Our target is a GIY-YIG domain-containing protein from Bacteroidota: MTYHVYVLHSEKFDKIYVGMTSDLERRVFAHNNLPKGWTKSFRPWKLIFSETFEEKAEALRREKALKSHQGRDFIRNHILHR

Our starting binder is an antibody Fv, numbered sequentially along each chain: VH: QVQLQESGPGLVKPSETLSLTCTVSGFPIDWNSLHWVRQAPGKGLEWLGVIMYDGRTRYNTPFTSRLTISVDTSKNQFSLKLSSVTAADTAVYYCARAPKNAFDHWGQGTLVTVSS VL: EIVLTQSPDFQSVTPKEKVTITCRASQSVGSLLHWYQQKPDQSPKLLIKHVSESVSGIPSRFSGSGSGTDFTLTINSLEAEDAATYYCQQSHILPSTFGQGTKLEIK

In silico complex, binder last:
Amino acid sequence: MTYHVYVLHSEKFDKIYVGMTSDLERRVFAHNNLPKGWTKSFRPWKLIFSETFEEKAEALRREKALKSHQGRDFIRNHILHR
Amino acid sequence: QVQLQESGPGLVKPSETLSLTCTVSGFPIDWNSLHWVRQAPGKGLEWLGVIMYDGRTRYNTPFTSRLTISVDTSKNQFSLKLSSVTAADTAVYYCARAPKNAFDHWGQGTLVTVSS
Amino acid sequence: EIVLTQSPDFQSVTPKEKVTITCRASQSVGSLLHWYQQKPDQSPKLLIKHVSESVSGIPSRFSGSGSGTDFTLTINSLEAEDAATYYCQQSHILPSTFGQGTKLEIK
Repeated sequence: MTYHVYVLHSEKFDKIYVGMTSDLERRVFAHNNLPKGWTKSFRPWKLIFSETFEEKAEALRREKALKSHQGRDFIRNHILHR
Repeated sequence: QVQLQESGPGLVKPSETLSLTCTVSGFPIDWNSLHWVRQAPGKGLEWLGVIMYDGRTRYNTPFTSRLTISVDTSKNQFSLKLSSVTAADTAVYYCARAPKNAFDHWGQGTLVTVSS
Repeated sequence: EIVLTQSPDFQSVTPKEKVTITCRASQSVGSLLHWYQQKPDQSPKLLIKHVSESVSGIPSRFSGSGSGTDFTLTINSLEAEDAATYYCQQSHILPSTFGQGTKLEIK
């Protein structure tokens, strides 16, 4: 089983979303198209970062790191280059 | 600007350890996963392994007993050691990063020849 | 492990013609399929990421398509500088794997 940690950016609203999933394509589609969650209010979302992990625990630790203040700074300064 | 550069000896004797260093700049090494890929002369690309942002490693199956990837964040370097080399390990070795799962930046590559 | 099989292994092509290169995966890779160009004595260069997403600095004549297990790289009007070896790569499952390569030459 593989797991993906991912980061979405809403350019229109300048919002960042960090998540973890076993099905990246379906999850990104859901954020942009399906009637659930707060992310629907900030569409459209663009995938700007992803990493693949063999174990769920590894993915969860990375997700937590990316959700931290330091993780947000990394995303904005080095992935978005802002 | 993002840069990666391989360095190390170009000639290694059989049964010895191949040791390479990749020096990086333009991105925080301890927030990225860093990869080694090689290419034997006239052959295709072969993924060797990755060191994750937190220092954990994953190696391609044929290399699990011989390969060590490590990082020195204070020097902005990560390294490859491949033990017990043979002529089959002769290749150009590349370091690369993949922040969106695609290798968007590669080093220039360094040829390592395994020969007596 | 996911095996990627490219077709053709080699193709001799005339400038300005359309070229297609296929990549078939042994199991689904979703959208985590990427294409690289490699010229002699150079590092690989990322052409297309995530099946069809363009990469800055890459000519628009390069495009990608496909889904699941079947993917295509298209060069819509071949130029002489496009003579190179092309690789697909999947990043869905570790170990990451590459196709065997497709070498394009100019007639």

Let's walk across the target's site. A stretch of strand runs from Lys46 to Phe53, followed by the acidic Glu54 and Glu58. Helices supply a surface that includes Arg62, Ala65, Leu66 and Phe74, while Thr2, His4, Leu24 and Glu25 lie near the antibody's light chain. All the structures and binding effects we discuss come from computation, and none has been measured. Each mutant is compared with the parent sequence, meaning the best design up to that point.

## Mutant 1: heavy-chain Tyr53

We begin in CDR-H2 with heavy-chain p.Tyr53Gln. The tyrosine lies against target Arg62 and hydrogen-bonds to its backbone. Predicted affinity falls sharply. The mutant cannot be placed reliably on the target, so we can only suspect that a flexible amide is a poor substitute for the broad ring.

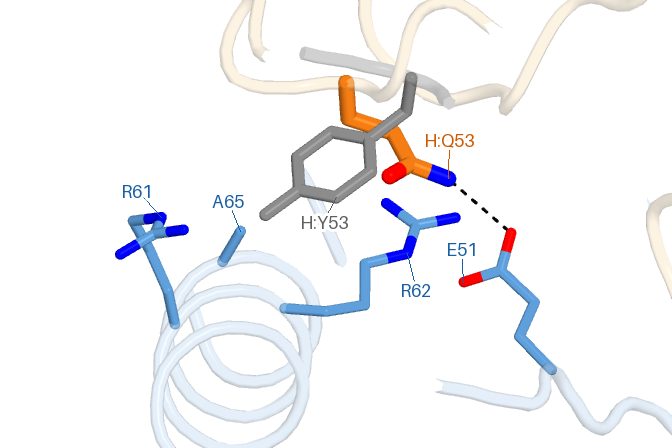
Heavy-chain p.Tyr53Gln, with the old side chain in gray, the new one in orange, and target Glu51, Arg61, Arg62 and Ala65 in blue. Here and below, any dashes link polar atoms that lie close in one sampled model; the text goes by what most predictions agree on, which may be fewer bonds.

## Mutant 2: heavy-chain Asn32

In CDR-H1, heavy-chain p.Asn32Gly removes a side chain that rests on target Phe74. The replacement is predicted to be harmless, with no gain, so we keep the parent sequence. Glycine only grazes target Arg62, and heavy-chain Tyr53 loses its bond to that residue's backbone. However, heavy-chain Phe27 now meets target Phe74, which may compensate.

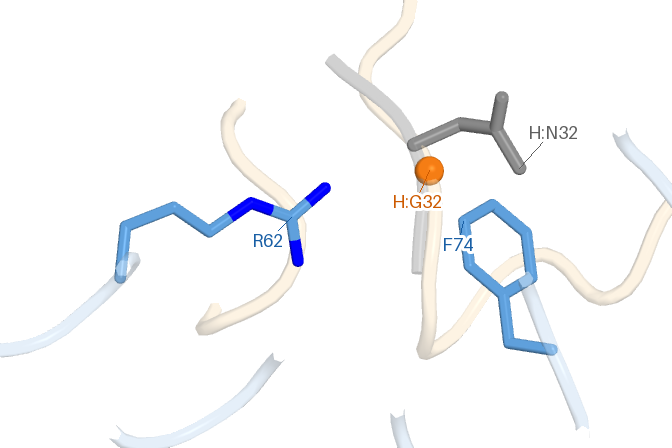
Heavy-chain p.Asn32Gly beside target Arg62 and Phe74.

## Mutant 3: light-chain His92 and Leu94

Now take a pair in CDR-L3, light-chain p.His92Asp and p.Leu94Thr. The histidine hydrogen-bonds to target His4, and the leucine leans on target Glu54. The predicted effect is strongly negative, and no trustworthy complex emerges. Added negative charge or lost nonpolar surface could be responsible, but this mutant cannot separate them.

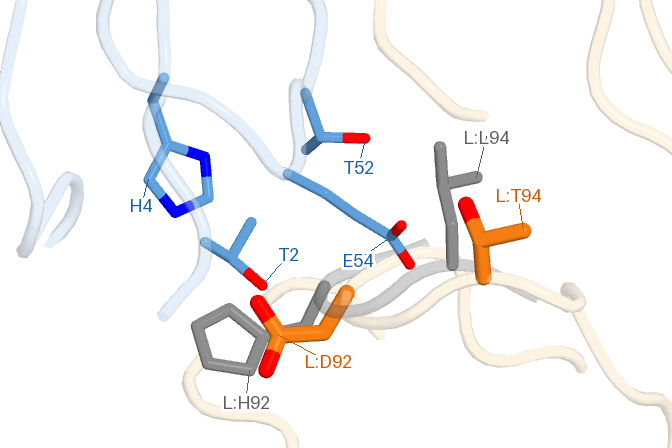
Light-chain p.His92Asp and p.Leu94Thr with target Thr2, His4, Thr52 and Glu54.

## Mutant 4: heavy-chain Trp31

Heavy-chain p.Trp31Leu keeps this CDR-H1 position hydrophobic. The tryptophan spreads over target Ala65, Leu66, Gln70, Gly71 and Phe74, while its backbone bonds to target Arg62. The replacement is predicted to be very harmful, leaving the binding geometry uncertain. Leucine probably cannot cover the helical surface as the large, flat indole does.

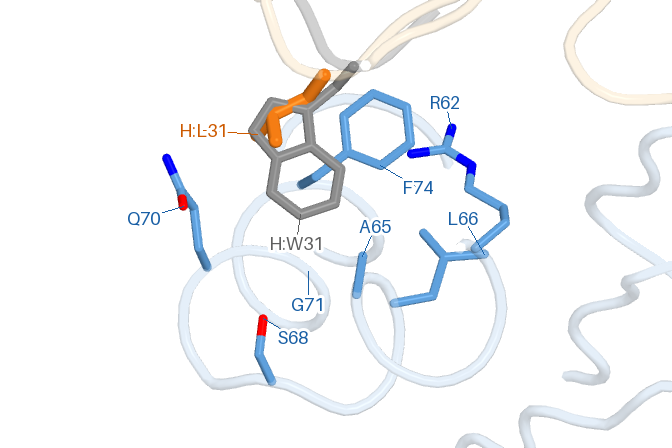
Heavy-chain p.Trp31Leu among target Arg62, Ala65, Leu66, Gln70, Gly71 and Phe74.

## Mutant 5: heavy-chain Arg58 and Asn101

Here heavy-chain p.Arg58Ser comes with heavy-chain p.Asn101Leu. The CDR-H2 arginine forms salt bridges with target Glu54 and Glu58, and the CDR-H3 asparagine hydrogen-bonds to target Ser50 and Thr52 while touching Glu51. Predicted affinity falls a long way, with no dependable structure to inspect. Serine lacks the charge and leucine lacks the polar amide, so either could contribute.

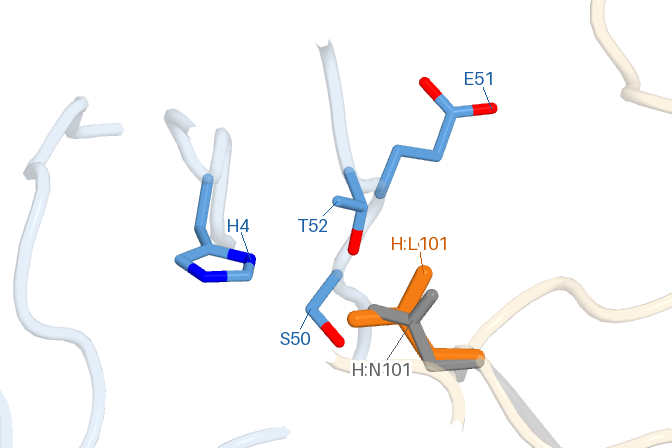
Heavy-chain p.Asn101Leu laid onto the parent's pose, with target His4, Ser50, Glu51 and Thr52.

## Mutant 6: light-chain Leu94

Light-chain p.Leu94Val shortens the side chain that sits against target Glu54. The predicted effect is negative. Valine still reaches that glutamate, and heavy-chain Met52 gains contact with target Phe53, so the contacts offer no clear explanation.

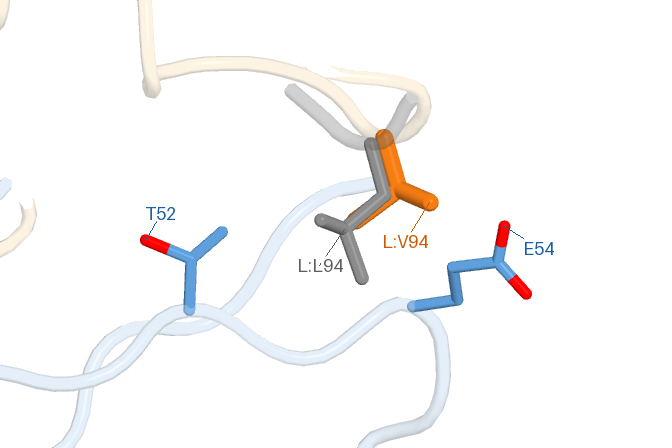
Light-chain p.Leu94Val near target Thr52 and Glu54.

## Mutant 7: light-chain Ile93

Next door, light-chain p.Ile93Ser replaces an isoleucine that only brushes target Thr2. Predicted affinity rises, and this mutant becomes the parent sequence. Serine makes just glancing contact with target Thr2 and Thr52, which hardly explains the gain. Perhaps a small polar residue suits the loop better than a hydrophobic one with little to bury itself against.

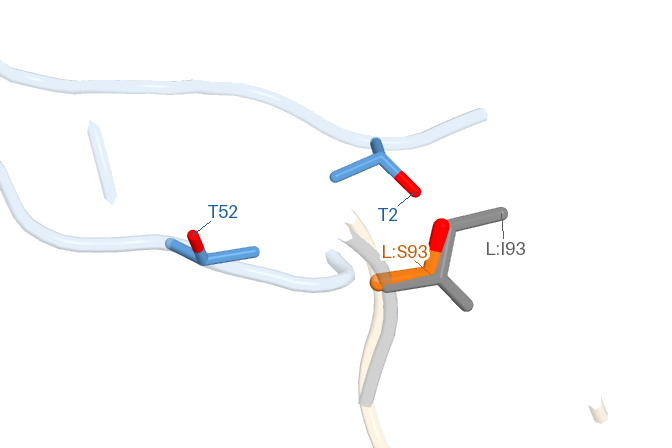
Light-chain p.Ile93Ser with target Thr2 and Thr52.

## Mutant 8: heavy-chain Pro99

In CDR-H3 we have heavy-chain p.Pro99Phe. The proline nestles against target Phe49 and shares a main-chain hydrogen bond with target Ser50. This replacement is predicted to be severely harmful. Phenylalanine touches target Phe49 and Ile79, but the main-chain bond disappears. So do the links from heavy-chain Ser33 to target Glu51, heavy-chain Asn101 to the target Ser50 backbone, and light-chain Leu32 to target Leu24. The bulky ring seems to unseat much of the interface.

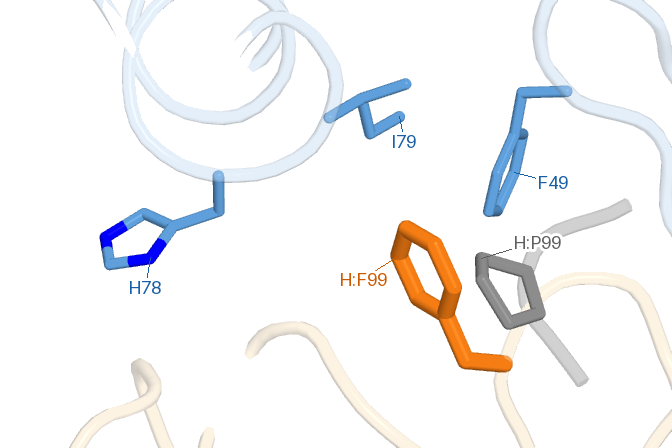
Heavy-chain p.Pro99Phe beside target Phe49, His78 and Ile79.

## Mutant 9: light-chain His92

Light-chain p.His92Ala trims a histidine that, in the current parent sequence, merely skims target Thr2, His4 and Thr52. Predicted affinity falls. Alanine's backbone actually gains a hydrogen bond to target Thr2, so the contacts leave the loss unexplained, though the ring may help fill space here.

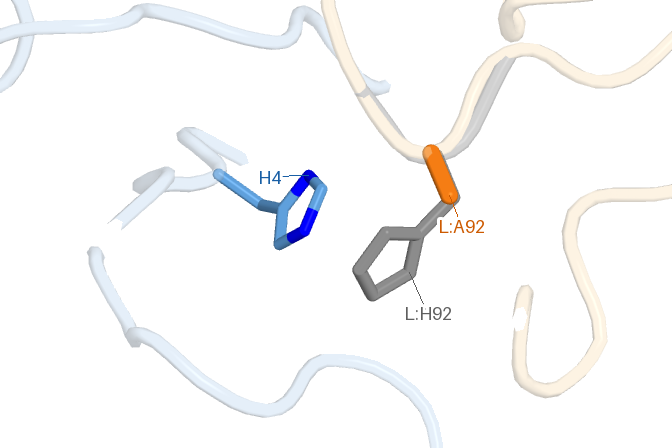
Light-chain p.His92Ala next to target His4.

## Mutant 10: light-chain Leu32

Over in CDR-L1, light-chain p.Leu32His changes the residue that meets target Leu24. We see a large negative predicted effect, and the antibody's placement becomes unreliable. A leucine-to-leucine contact is purely nonpolar, and the polar imidazole is probably a poor partner there.

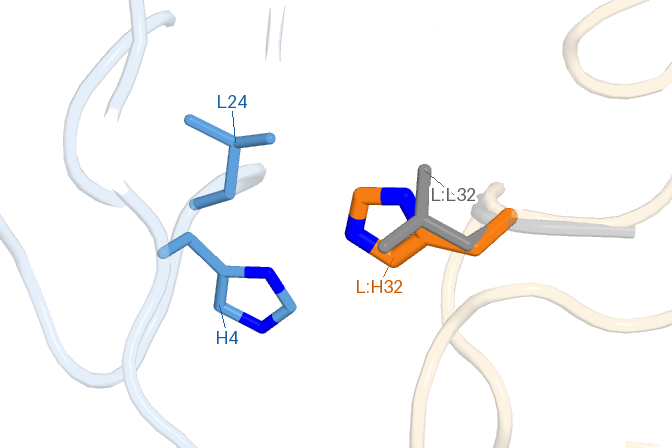
Light-chain p.Leu32His with target His4 and Leu24.

## Mutant 11: heavy-chain Trp31 and Arg56

Consider heavy-chain p.Trp31Ile together with heavy-chain p.Arg56Tyr. The tryptophan covers the target's helical patch, while the CDR-H2 arginine forms a salt bridge with target Glu58 but sits near the like-charged target Arg61. Predicted affinity falls steeply, without a credible bound arrangement. Given the earlier leucine mutant, losing the indole is a plausible cause, but the tyrosine's own effect is unknown.

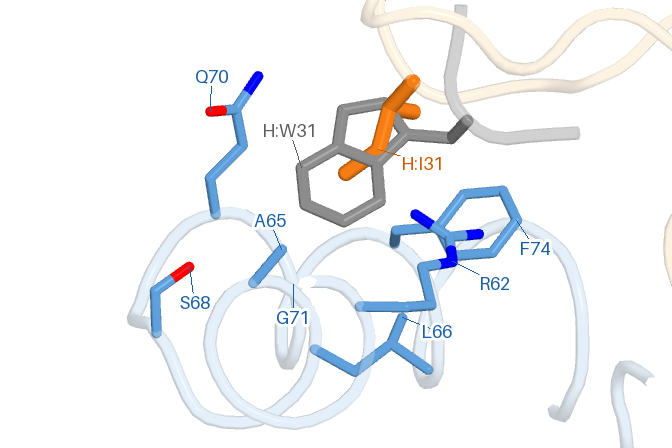
Heavy-chain p.Trp31Ile among target Arg62, Ala65, Leu66, Gln70, Gly71 and Phe74.

## Mutant 12: heavy-chain Met52

Heavy-chain p.Met52Tyr exchanges a CDR-H2 methionine that lies against target Phe53. The predicted effect is strongly positive, and we carry it into the parent sequence. Tyrosine keeps that contact and adds a hydrogen bond to the backbone of target Thr52. Its neighbor, heavy-chain Tyr53, gains a bond to the target Arg61 backbone and contact with target Ala65. The likely lesson is that an aromatic ring with a hydroxyl can satisfy both a nonpolar side chain and the strand's polar backbone.

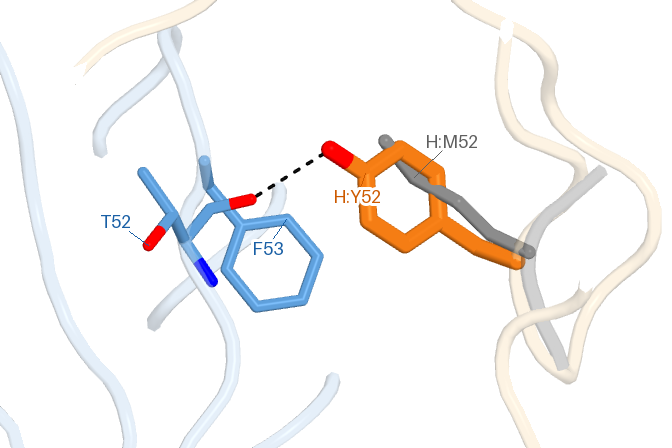
Heavy-chain p.Met52Tyr alongside target Thr52 and Phe53.

## Mutant 13: heavy-chain Lys100 and light-chain Ser31

This mutant combines heavy-chain p.Lys100His and light-chain p.Ser31Arg. The CDR-H3 lysine runs along target Leu47 and Ile48, bonding to the former's backbone, and the CDR-L1 serine scarcely reaches target Glu25. Together the replacements are predicted to be helpful, and both join the parent sequence. Histidine bonds to the backbone of target Ile48, while arginine settles against target Glu25. Opposite charges may help there, although no salt bridge is modelled and neither replacement can take the credit alone.

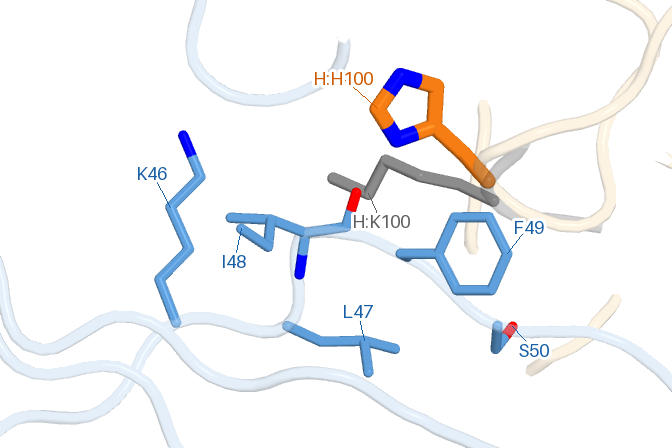
Heavy-chain p.Lys100His with target residues Lys46 through Ser50.

## Mutant 14: heavy-chain His100

Heavy-chain p.His100Asn replaces that new histidine, with its bond to the target Ile48 backbone. Predicted affinity holds about level, and histidine stays. Asparagine bonds to the backbones of target Leu47 and Ser50 and to the latter's side chain, and it touches target Ile48 and Phe49. Meanwhile heavy-chain Asn101 loses contact with target Glu51, which may offset those additions.

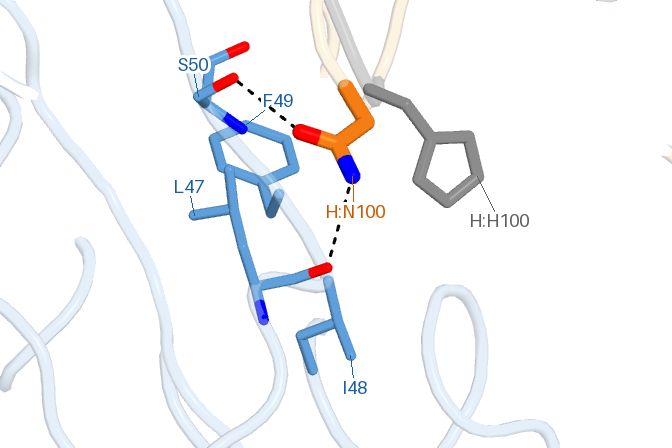
Heavy-chain p.His100Asn with target Leu47, Ile48, Phe49 and Ser50.

## Mutant 15: heavy-chain Trp31

What about heavy-chain p.Trp31Pro? The tryptophan still spans the target's helical surface from Ala65 to Phe74. The predicted effect is negative. Proline retains the backbone bond to target Arg62 and contact with target Phe74, but gives up the rest of the patch, and heavy-chain Pro28 also loses target Phe74. Reduced coverage again seems responsible. The penalty is milder than with leucine, but the parent sequence differs, so we cannot rank the two directly.

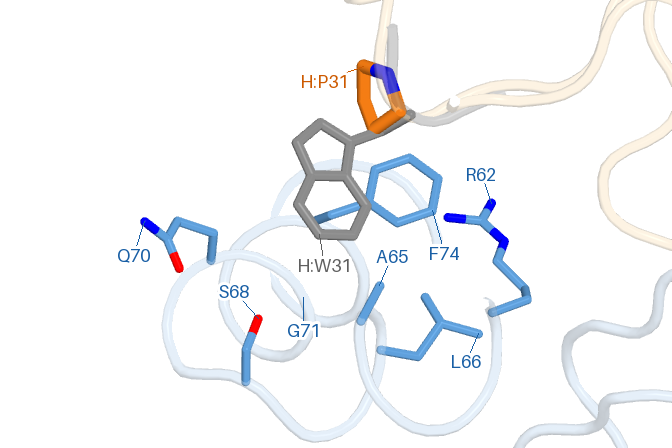
Heavy-chain p.Trp31Pro among target Arg62, Ala65, Leu66, Gln70, Gly71 and Phe74.

## Mutant 16: heavy-chain Asn32

Heavy-chain p.Asn32Trp puts a large ring where asparagine touches target Phe74. It is predicted to be harmful. Tryptophan reaches target Phe49, Phe74, His78 and Ile79, but notice what happens around it. Heavy-chain Tyr53 loses its bond to target Arg61, and heavy-chain Pro99 and Asn101 lose their close fit against target Phe49 and Ser50, respectively. The added bulk probably displaces more useful interactions.

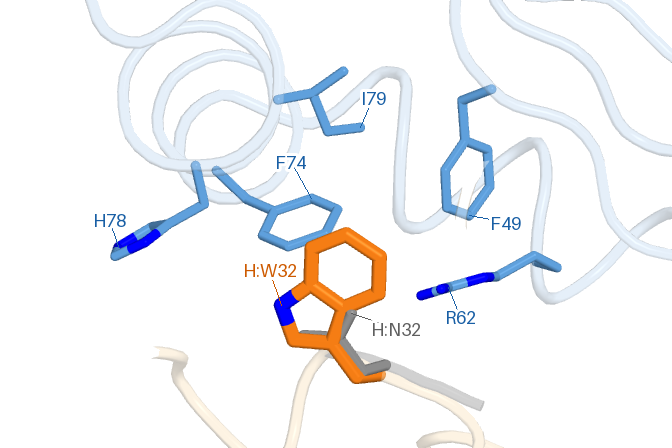
Heavy-chain p.Asn32Trp with target Phe49, Arg62, Phe74, His78 and Ile79.

## Mutant 17: heavy-chain Ser33

With heavy-chain p.Ser33Arg, a positive charge replaces the CDR-H1 hydroxyl that bonds to target Glu51. Predicted affinity falls dramatically. Arginine does form a salt bridge with that glutamate and bonds to the target Thr52 backbone. Yet heavy-chain Tyr52 and Tyr53 lose their bonds to the target backbone, and heavy-chain Asn32 leaves target Phe74. Apparently there is too little room, even for a matching charge.

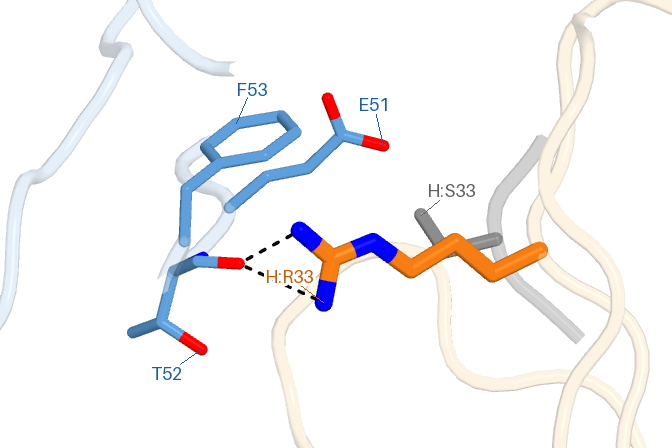
Heavy-chain p.Ser33Arg beside target Glu51, Thr52 and Phe53.

## Mutant 18: heavy-chain Asn101

Heavy-chain p.Asn101Thr alters a residue that hydrogen-bonds to target Ser50 and Thr52 and fits against target Ser50 and Glu51. Here the predicted effect is negative. Threonine touches target Ser50 without those bonds, and heavy-chain Tyr53 loses its hold on target Arg61 and Ala65. Being polar seems insufficient, and the amide's reach and geometry probably matter.

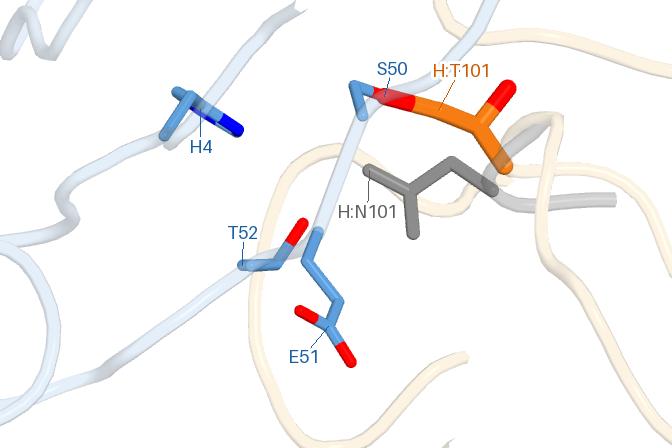
Heavy-chain p.Asn101Thr with target His4, Ser50, Glu51 and Thr52.

## What this target wants

The best design overall carries heavy-chain p.Met52Tyr and p.Lys100His with light-chain p.Ser31Arg and p.Ile93Ser, and its predicted affinity is far above that of the start. Its complex is modelled with confidence, and its sequence is: VH: QVQLQESGPGLVKPSETLSLTCTVSGFPIDWNSLHWVRQAPGKGLEWLGVIYYDGRTRYNTPFTSRLTISVDTSKNQFSLKLSSVTAADTAVYYCARAPHNAFDHWGQGTLVTVSS VL: EIVLTQSPDFQSVTPKEKVTITCRASQSVGRLLHWYQQKPDQSPKLLIKHVSESVSGIPSRFSGSGSGTDFTLTINSLEAEDAATYYCQQSHSLPSTFGQGTKLEIK

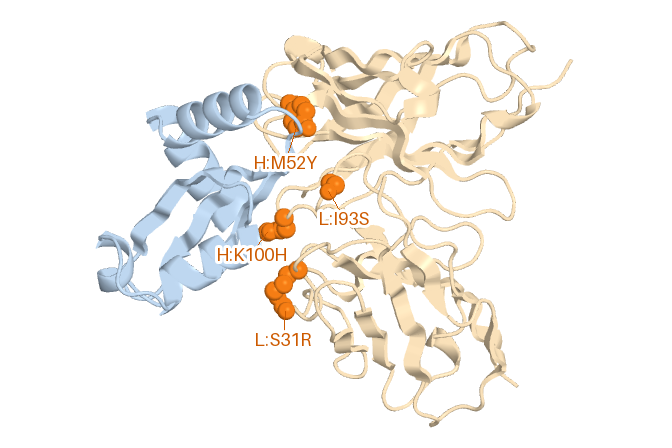
The whole final complex, with the target in pale blue, the binder in pale orange, and side chains that differ from the start as orange spheres.

So what do the predictions favor? Against the target's helices, they favor broad aromatics, heavy-chain Trp31 and Tyr53. Along the strand, they favor well-placed hydrogen bonds, from tyrosine at heavy-chain 52, a small serine at heavy-chain 33, the backbone of a compact proline at heavy-chain 99, and asparagine at heavy-chain 101. Heavy-chain 100 accepts histidine or asparagine about equally.

On the light chain, they prefer nonpolar leucines at 32 and 94, histidine at 92, and a small polar serine at 93. Heavy-chain Arg56 and Arg58 and light-chain Arg31 face target glutamates and look worth keeping, although none of these positions is changed on its own.

The predictions argue against shrinking the aromatic anchors, making light-chain 32 polar, or crowding heavy-chain 32, 33 and 99 with large side chains. They favor added contacts that leave the neighboring hydrogen bonds to the target's strand in place.